Editing a nanobody against a PH domain-containing protein

The target was a PH domain-containing protein from Clupeocephala, possibly a single domain of it.

Target sequence: HRYVNLFVCKSLSLSLLGGFMFKQWKEKYIVLTVEGSLFVCKDADSPPDQVVVLQSDCHSIVEGKEILDLPRLPPGGRRDCCFALILPQDKFLLLLSDDPDDCRSVWTFSLFMNIALI

Starting nanobody, numbered sequentially rather than by an antibody scheme: QLQLVESGGGLVQAGGSLRLSCTASGSTLMMGWFRQGPGKEREFVASIIWENGRTYYVDSVKGRFTISRDNAKNTLYLQMNSLKSEDTAVYYCAALPLEGSYYVVHWGKGTRVTVSS

Predicted structure:
């Protein structure tokens, strides 16, 4: 219910269980909550279409330069503006920001909350 | 190994102020404050990204608490104003080290803040 920060970025959800196909980068509103959840929303007023509880649902967070087999980025996208949340069952949530400072901030805060709330 | 030393806790009347400090023995990516009230779970209070100074706060402390850093002294501060009884807790400094084998948050021993009515 209470938010720490709100970011707009492009995201791509992947799963290796059923294979990767027909996935497109989509613009999403990323909400970080005080309870340590990351919400992926269509827009600022929509309920989340994906929820990641960072301390329980997120195995690790990986910077763009360390992502193996990174999918093709949208035009203007940069590897150093990207990071991934590694989720259970071989699932990934890739996030790409237009602004490296926003990307670093979201990555750093998500990592901090992922570890601090264990 | 990164060490964190907190100070500044104490007993204060409602409406009063306290300033907490936390000195880190090494460089960090992020530092912050968490608190644990009696019989409650540890909760996030505020944090600051060391490099760029960007801050984050839980809504219940916005406008009353200010987190800041002194880069030269490697010290984190929490200025707490307009204190309320619900702010009573042990306050823990937390830090994500800049270097290390992998991402481990280090914790201080905590400093007790008691707000009396």
């Amino acid at each position: 219910h209470r938010y720490v920060n709100l970011f707009v970025c492009k995201s791509l959800s992947l799963s290796l269980l059923g294979g990767f196909m027909f996935k497109q980068w989509k613009e999403k509103y990323i909400v970080l909550t005080v309870e340590g959840s990351l919400f992926v929303c269509k827009d600022a007023d929509s309920p989340p279409d994906q929820v990641v509880v960072l301390q329980s649902d997120c195995h690790s967070i990986v910077e763009g330069k360390e992502i193996l087999d990174l999918p093709r980025l949208p035009p203007g996208g940069r590897r150093d503006c990207c990071f991934a949340l590694i989720l259970p069952q071989d699932k990934f949530l890739l996030l790409l920001s237009d602004d490296p400072d926003d990307c670093r901030s979201v990555w750093t805060f998500s990592l901090f909350m992922n570890i601090a709330l264990i | 190994q990164l060490q964190l030393v907190e100070s500044g806790g104490g007993l204060v009347q409602a409406g009063g102020s306290l300033r907490l400090s936390c000195t880190a023995s090494g460089s960090t990516l992020m530092m912050g404050w968490f608190r644990q009230g009696p019989g409650k779970e540890r909760e996030f209070v505020a944090s600051i990204i060391w490099e760029n100074g960007r801050t984050y706060y839980v809504d219940s402390v916005k406008g009353r608490f200010t987190i800041s850093r002194d880069n030269a002294k490697n010290t984190l501060y929490l200025q707490m104003n307009s204190l309320k009884s619900e702010d009573t807790a042990v306050y823990y400094c937390a830090a994500l080290p800049l270097e290390g084998s992998y991402y481990v948050v280090h914790w201080g021993k905590g400093t007790r803040v008691t707000v009396s009515s």

All structures were predicted, and every outcome came from comparing computed interface scores rather than from measurement.

Round 1 made the edit Met30Thr in the starting binder, and it was predicted to leave binding about the same. Methionine had rested against the target's helical residues Thr108, Phe109 and Phe112. The shorter threonine kept Thr108 and Phe112 but lost Phe109, suggesting that the extra reach mattered little. The starting design remained the incumbent, the best design so far and the basis for the next edit.

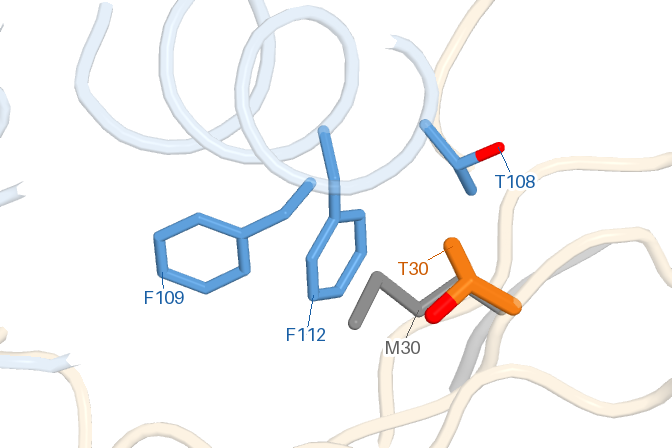
Met30Thr, with the old side chain in gray, the new one in orange, and target residues Thr108, Phe109 and Phe112 in blue. Here and below, any dashes link polar atoms that lie close in one sampled model; some don't hold up in repeat predictions, and the text doesn't count them.

In round 2, Tyr103Asn performed on a par with the incumbent in silico and was not kept. The tyrosine ring had lain against target Trp107 and Leu111, whereas asparagine only grazed target Ile115. The binder's neighboring Tyr102 picked up the contact with Leu111, which may have offset the loss.

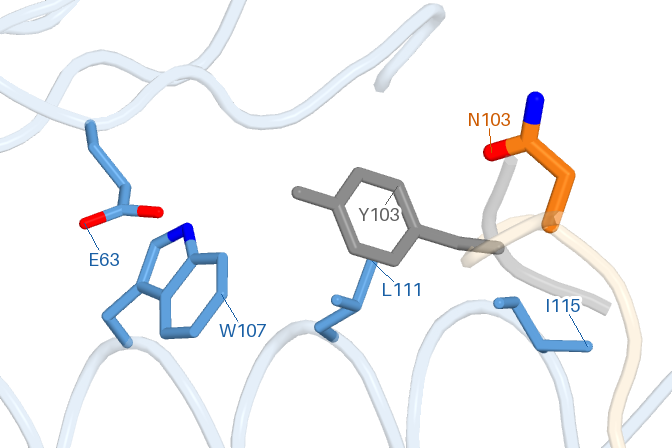
Tyr103Asn, shown with target Glu63, Trp107, Leu111 and Ile115.

Round 3 tried Tyr103Gln, which was expected neither to help nor to hurt. Glutamine also gave up target Trp107 and Leu111 for a faint touch on Ile115, this time with no compensating contact elsewhere. The tyrosine stayed, although its ring appeared dispensable.

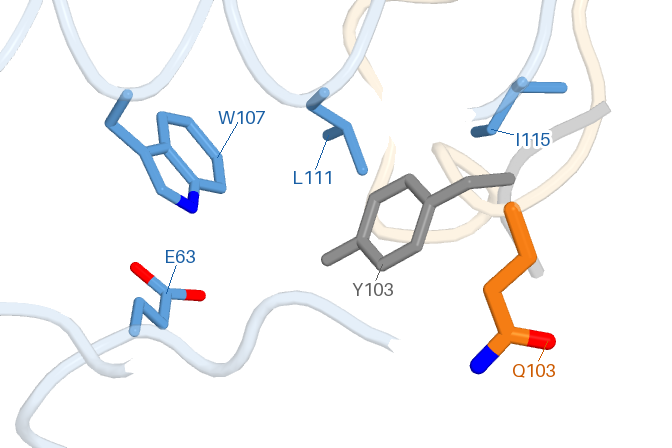
Tyr103Gln, shown with target Glu63, Trp107, Leu111 and Ile115.

Leu96Tyr, in round 4, was far inferior by the score and was discarded. Leucine had nestled against target Leu111 and Phe112, and with tyrosine the binder could not be placed reliably. A large ring with a polar tip may have fitted this nonpolar patch poorly, but there were no dependable new contacts to show it.

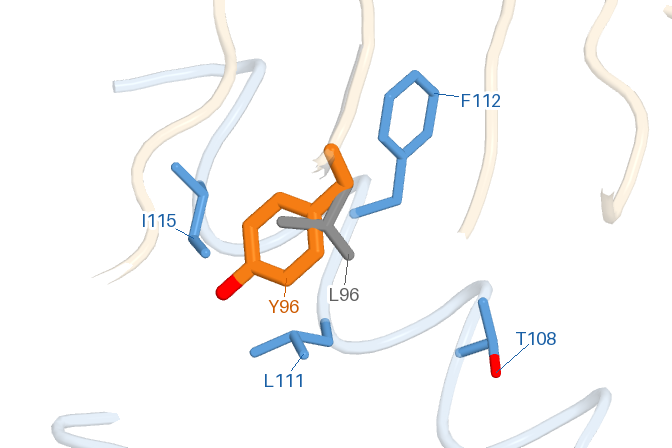
Leu96Tyr laid onto the earlier design's pose, with target Thr108, Leu111, Phe112 and Ile115.

Round 5 introduced Trp50Ser and came out about level by the score. Neither tryptophan nor serine made lasting contact with the target, which probably explained why so large a change in size was tolerated. The incumbent stood.

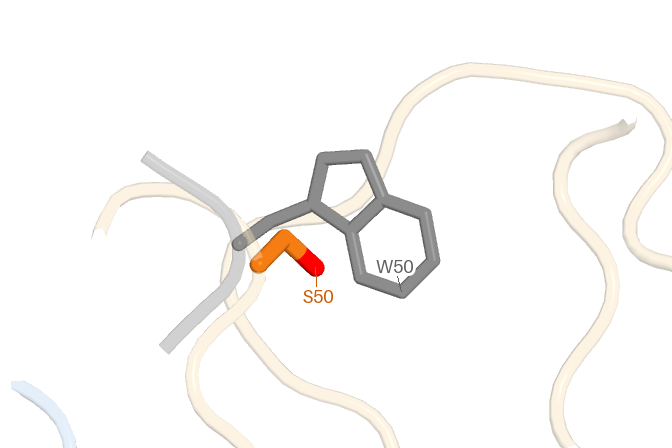
Trp50Ser, with no target residue near enough to be drawn.

In round 6, Glu51Ser was predicted to make little difference to binding and was set aside. Glutamate had formed a salt bridge with target Arg104, and serine found no consistent partner. Surface charge pairs often yield little net benefit because both partners are also well solvated by water, and that may have applied here.

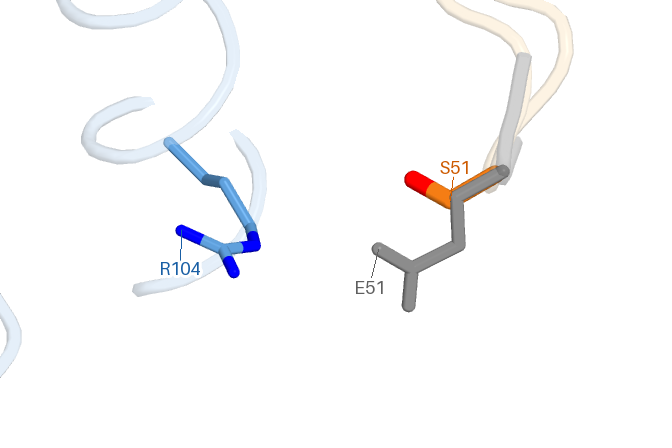
Glu51Ser, shown with target Arg104.

Round 7 combined Ile49Gln, Pro97Ala and Tyr102Lys, and the result outperformed the incumbent in silico. Isoleucine had leaned on target Ser105 and Thr108. Glutamine lost Thr108 but stayed against Ser105 and added a hydrogen bond to it, a natural pairing for an amide and a small polar residue. Binder positions 97 and 102 had no persistent target contact before or after, though they could have influenced the shape or charge of their loop. No single edit could be credited, and all three passed into the new incumbent.

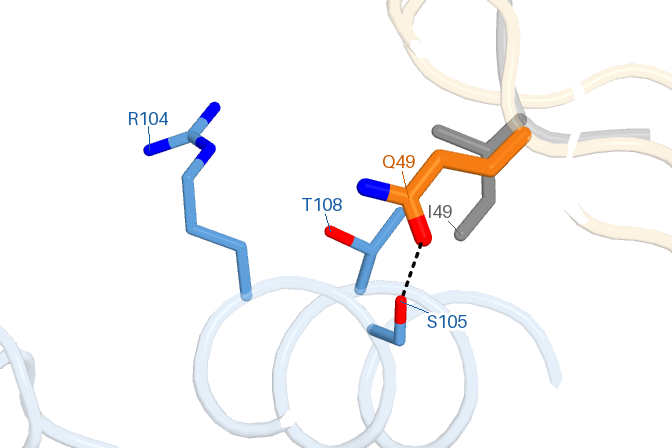
Ile49Gln, shown with target Arg104, Ser105 and Thr108.

Tyr56Thr followed in round 8 and roughly tied by the score. Tyrosine had touched target Val4, Asn5 and Phe109, and the smaller threonine held on to Val4 and Phe109. Meanwhile, binder Gln49 gained a hydrogen bond to the backbone of target Ser105. The changes may have balanced out, and tyrosine was retained.

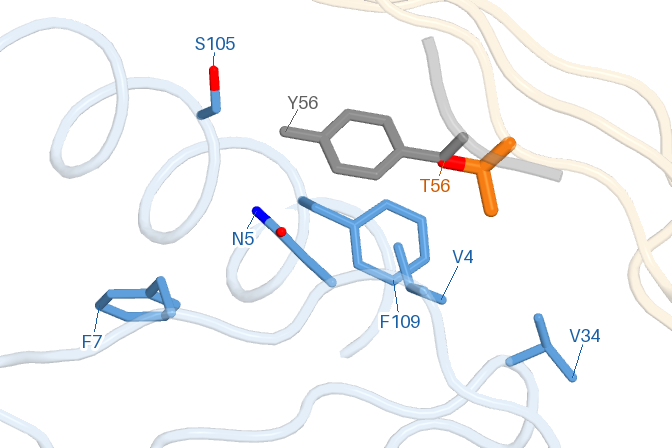
Tyr56Thr, shown with target Val4, Asn5, Phe7, Val34, Ser105 and Phe109.

Round 9 made the edit Gly32Tyr, which was predicted to improve binding. Glycine, lacking a side chain, had scarcely reached target Phe112, while tyrosine packed against that ring. The surroundings adjusted too. Binder Met30 lost target Phe109 and Phe112, binder Phe34 traded target Ala116 for Ile118, and binder Gln49 gained contact with target Arg104 and a hydrogen bond to the backbone of target Asp101. The benefit could have come from the new packing, these adjustments, or simply replacing a flexible glycine. Tyr32 was carried forward.

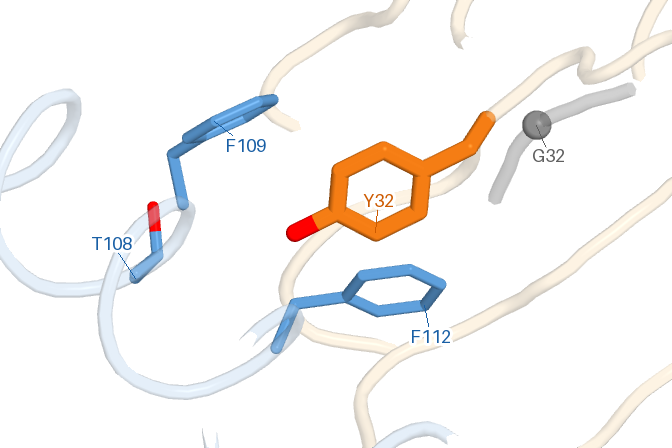
Gly32Tyr, shown with target Thr108, Phe109 and Phe112.

In round 10, Leu96Lys underperformed severely in silico and was dropped. The incumbent's leucine sat against target Thr108 and Leu111, but the lysine variant yielded no trustworthy arrangement of the complex. Placing a charge against a largely nonpolar surface is generally costly, which offered a plausible reason.

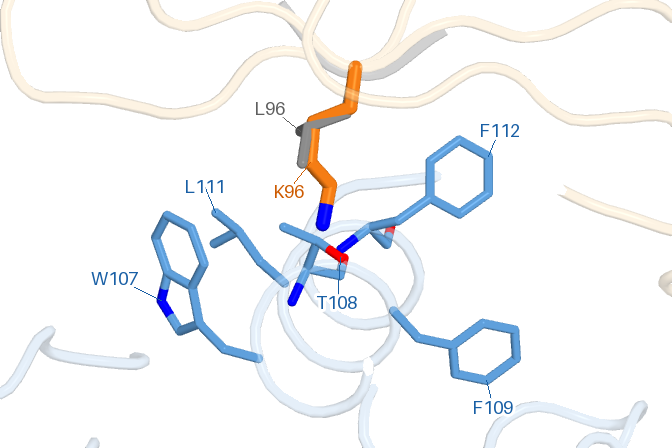
Leu96Lys laid onto the earlier design's pose, with target Trp107, Thr108, Phe109, Leu111 and Phe112.

Arg54Lys, the edit of round 11, was expected to have little effect. Arginine had formed salt bridges with target Asp99 and Asp102 while lying against Asp101, and lysine preserved all but the bridge to Asp99. Elsewhere, binder Glu43 met target Val34 and binder Phe34 lost target Ile118. Either positive side chain seemed to suit this acidic patch, and arginine stayed.

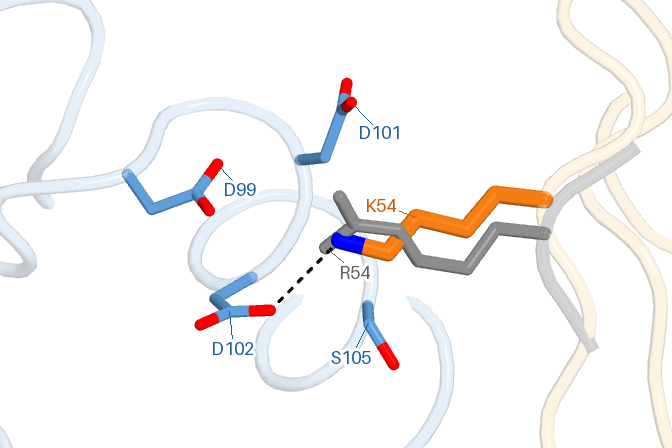
Arg54Lys, shown with target Asp99, Asp101, Asp102 and Ser105.

Round 12 tested Leu96Ser, and it was predicted to impair binding greatly. Where leucine had contacted target Thr108 and Leu111, serine left the binder's placement uncertain. A small polar side chain presumably could not supply the same fitted hydrophobic surface. The incumbent was unchanged.

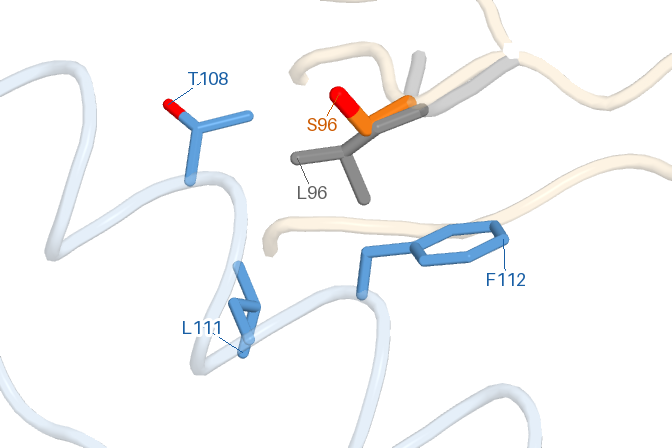
Leu96Ser, shown with target Thr108, Leu111 and Phe112.

Round 13 brought together Tyr32Gly, Glu51Asp and Ala97Pro, a set that was inferior by the score. Glycine only brushed target Phe112, against which tyrosine had packed. Aspartate formed a salt bridge with target Arg104, which the incumbent's glutamate hardly reached, and binder position 97 still had no regular partner.

The binder also shifted, undoing the adjustments of round 9. Its Met30 regained target Phe109 and Phe112, its Phe34 returned from target Ile118 to Ala116, and its Gln49 lost target Asp101 and Arg104. That pattern hinted at the glycine, but the combined edits left the cause unresolved. None was kept.

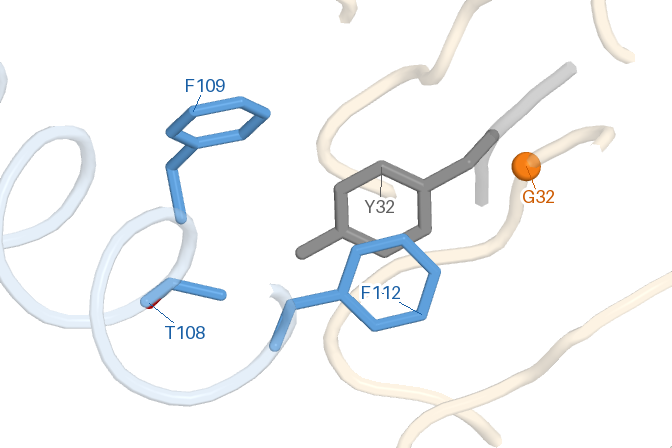
Tyr32Gly, shown with target Thr108, Phe109 and Phe112.

In round 14, Tyr32Lys was expected to hurt and was not adopted. Lysine touched target Phe112, as tyrosine had, and added hydrogen bonds to the backbone of target Phe112, Asn114, Ile115 and Leu117. These arose with the binder in a different pose, however. The added bonds apparently did not make up for leaving the earlier arrangement, a reminder to check the whole pose before valuing one residue's contacts.

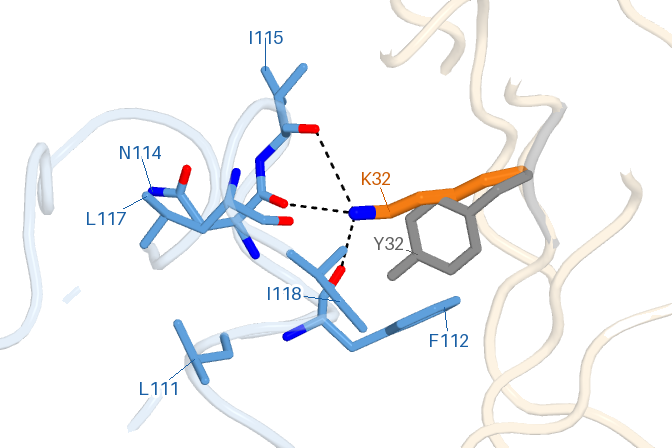
Tyr32Lys with the old binder laid onto the new pose, alongside target Leu111, Phe112, Asn114, Ile115, Leu117 and Ile118.

Leu96Phe, in round 15, underperformed in silico by a wide margin. Phenylalanine kept leucine's contacts with target Thr108 and Leu111 and added Phe112, while binder Tyr56 lost target Phe7. These modest changes did not explain so large a drop, although the rigid ring may have been an awkward fit. Leucine remained.

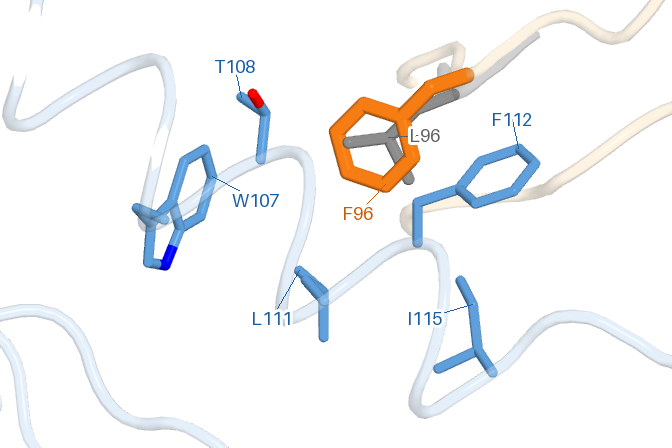
Leu96Phe, shown with target Trp107, Thr108, Leu111, Phe112 and Ile115.

Round 16 tried Tyr32Ala, which was superior by the score and became the incumbent. Alanine gave up tyrosine's packing against target Phe112 and had no stable target contact of its own. Binder Met30 recovered target Phe109 and Phe112, and binder Glu51 regained its salt bridge with target Arg104, while binder Gln49 lost its hydrogen bonds to target Ser105 and the Asp101 backbone.

Direct contact from position 32 therefore seemed unnecessary. One reading that fitted all the residues tried there was that alanine steadied the backbone better than glycine, left Met30 more room than tyrosine, and lacked the charge that may have drawn lysine into another pose.

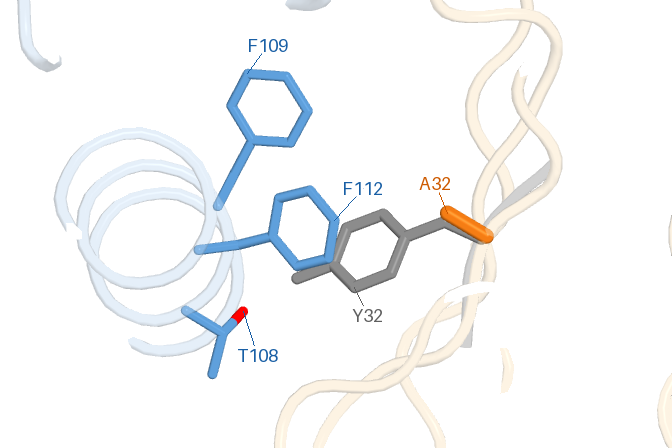
Tyr32Ala, shown with target Thr108, Phe109 and Phe112.

In round 17, Val105Tyr was predicted to impair binding sharply and was rejected. The binder's valine had fitted against target Phe112, Ile115 and Ala116, whereas the tyrosine variant could not be positioned with confidence. This nonpolar spot probably had too little space for a long aromatic side chain.

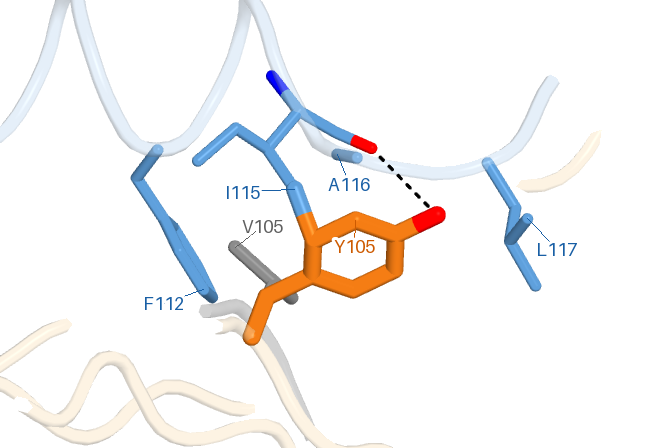
Val105Tyr, shown with target Phe112, Ile115, Ala116 and Leu117.

Val104Leu, in round 18, roughly matched the incumbent in silico and was not carried forward. The binder's valine had only skimmed target Ile115, and leucine made no sustained contact. Unlike its neighbor at 105, this position appeared to lie at the margin of the interface.

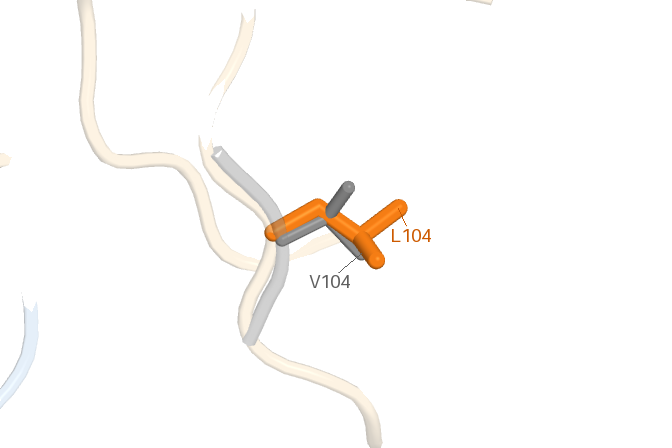
Val104Leu, with no target residue near enough to be drawn.

Round 19 made the edit Leu96Ile, and it was far inferior by the score, so leucine was kept. Both side chains contacted target Thr108, Leu111 and Phe112, and the only loss was between binder Gln49 and target Arg104. The contacts thus did not account for the size of the effect. Isoleucine matches leucine in size but branches closer to the backbone, suggesting that exact shape mattered here as well as hydrophobicity.

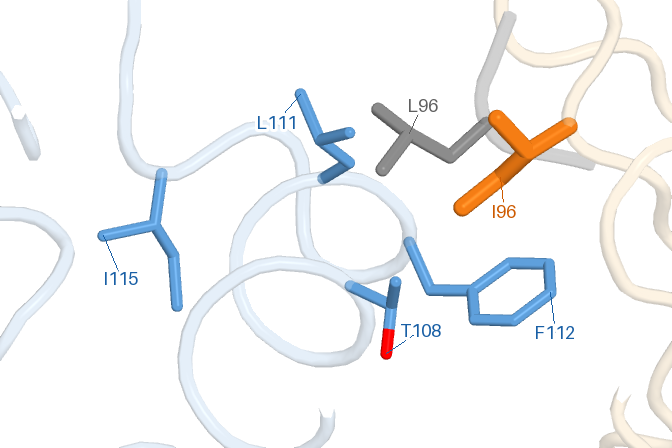
Leu96Ile, shown with target Thr108, Leu111, Phe112 and Ile115.

The best design overall was the incumbent from round 16, which differed from the start by Gly32Ala, Ile49Gln, Pro97Ala and Tyr102Lys. It far outperformed the starting nanobody in silico, and its interface was predicted with confidence.

Final sequence: QLQLVESGGGLVQAGGSLRLSCTASGSTLMMAWFRQGPGKEREFVASIQWENGRTYYVDSVKGRFTISRDNAKNTLYLQMNSLKSEDTAVYYCAALALEGSKYVVHWGKGTRVTVSS

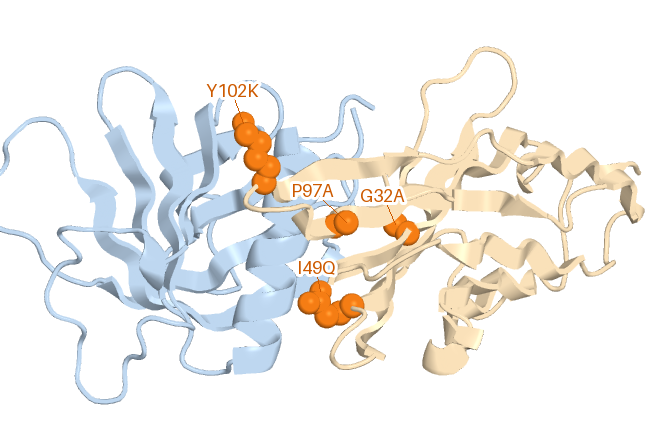
The whole final complex, with the target in pale blue, the binder in pale orange, and side chains that differ from the start as orange spheres.

The predictions favored a binder that covered the target's largely nonpolar helical face around Phe112 with closely fitted hydrophobic side chains. The clearest preference was for leucine at binder position 96, against target Thr108, Leu111 and Phe112, since tyrosine, lysine, serine, phenylalanine and even isoleucine were all expected to hurt greatly. At binder position 105, compact valine was strongly preferred to tyrosine. Position 32 did best with alanine, which appeared to leave binder Met30 room to reach the helix. The binder's Phe34, Phe44, Val58, Ala94 and Trp107 extended the modelled hydrophobic surface but were never edited.

Around that core, the predictions accepted either arginine or lysine at binder position 54, facing the target's acidic patch at Asp99, Asp101 and Asp102. They favored glutamine at 49, near target Arg104, though it was tested only together with Ala97 and Lys102. Binder positions 30, 50, 51, 56, 103 and 104 tolerated the single edits tried without gaining from them. The changes they disfavored were replacing Leu96, putting a bulky ring at 105, and using glycine or lysine at 32.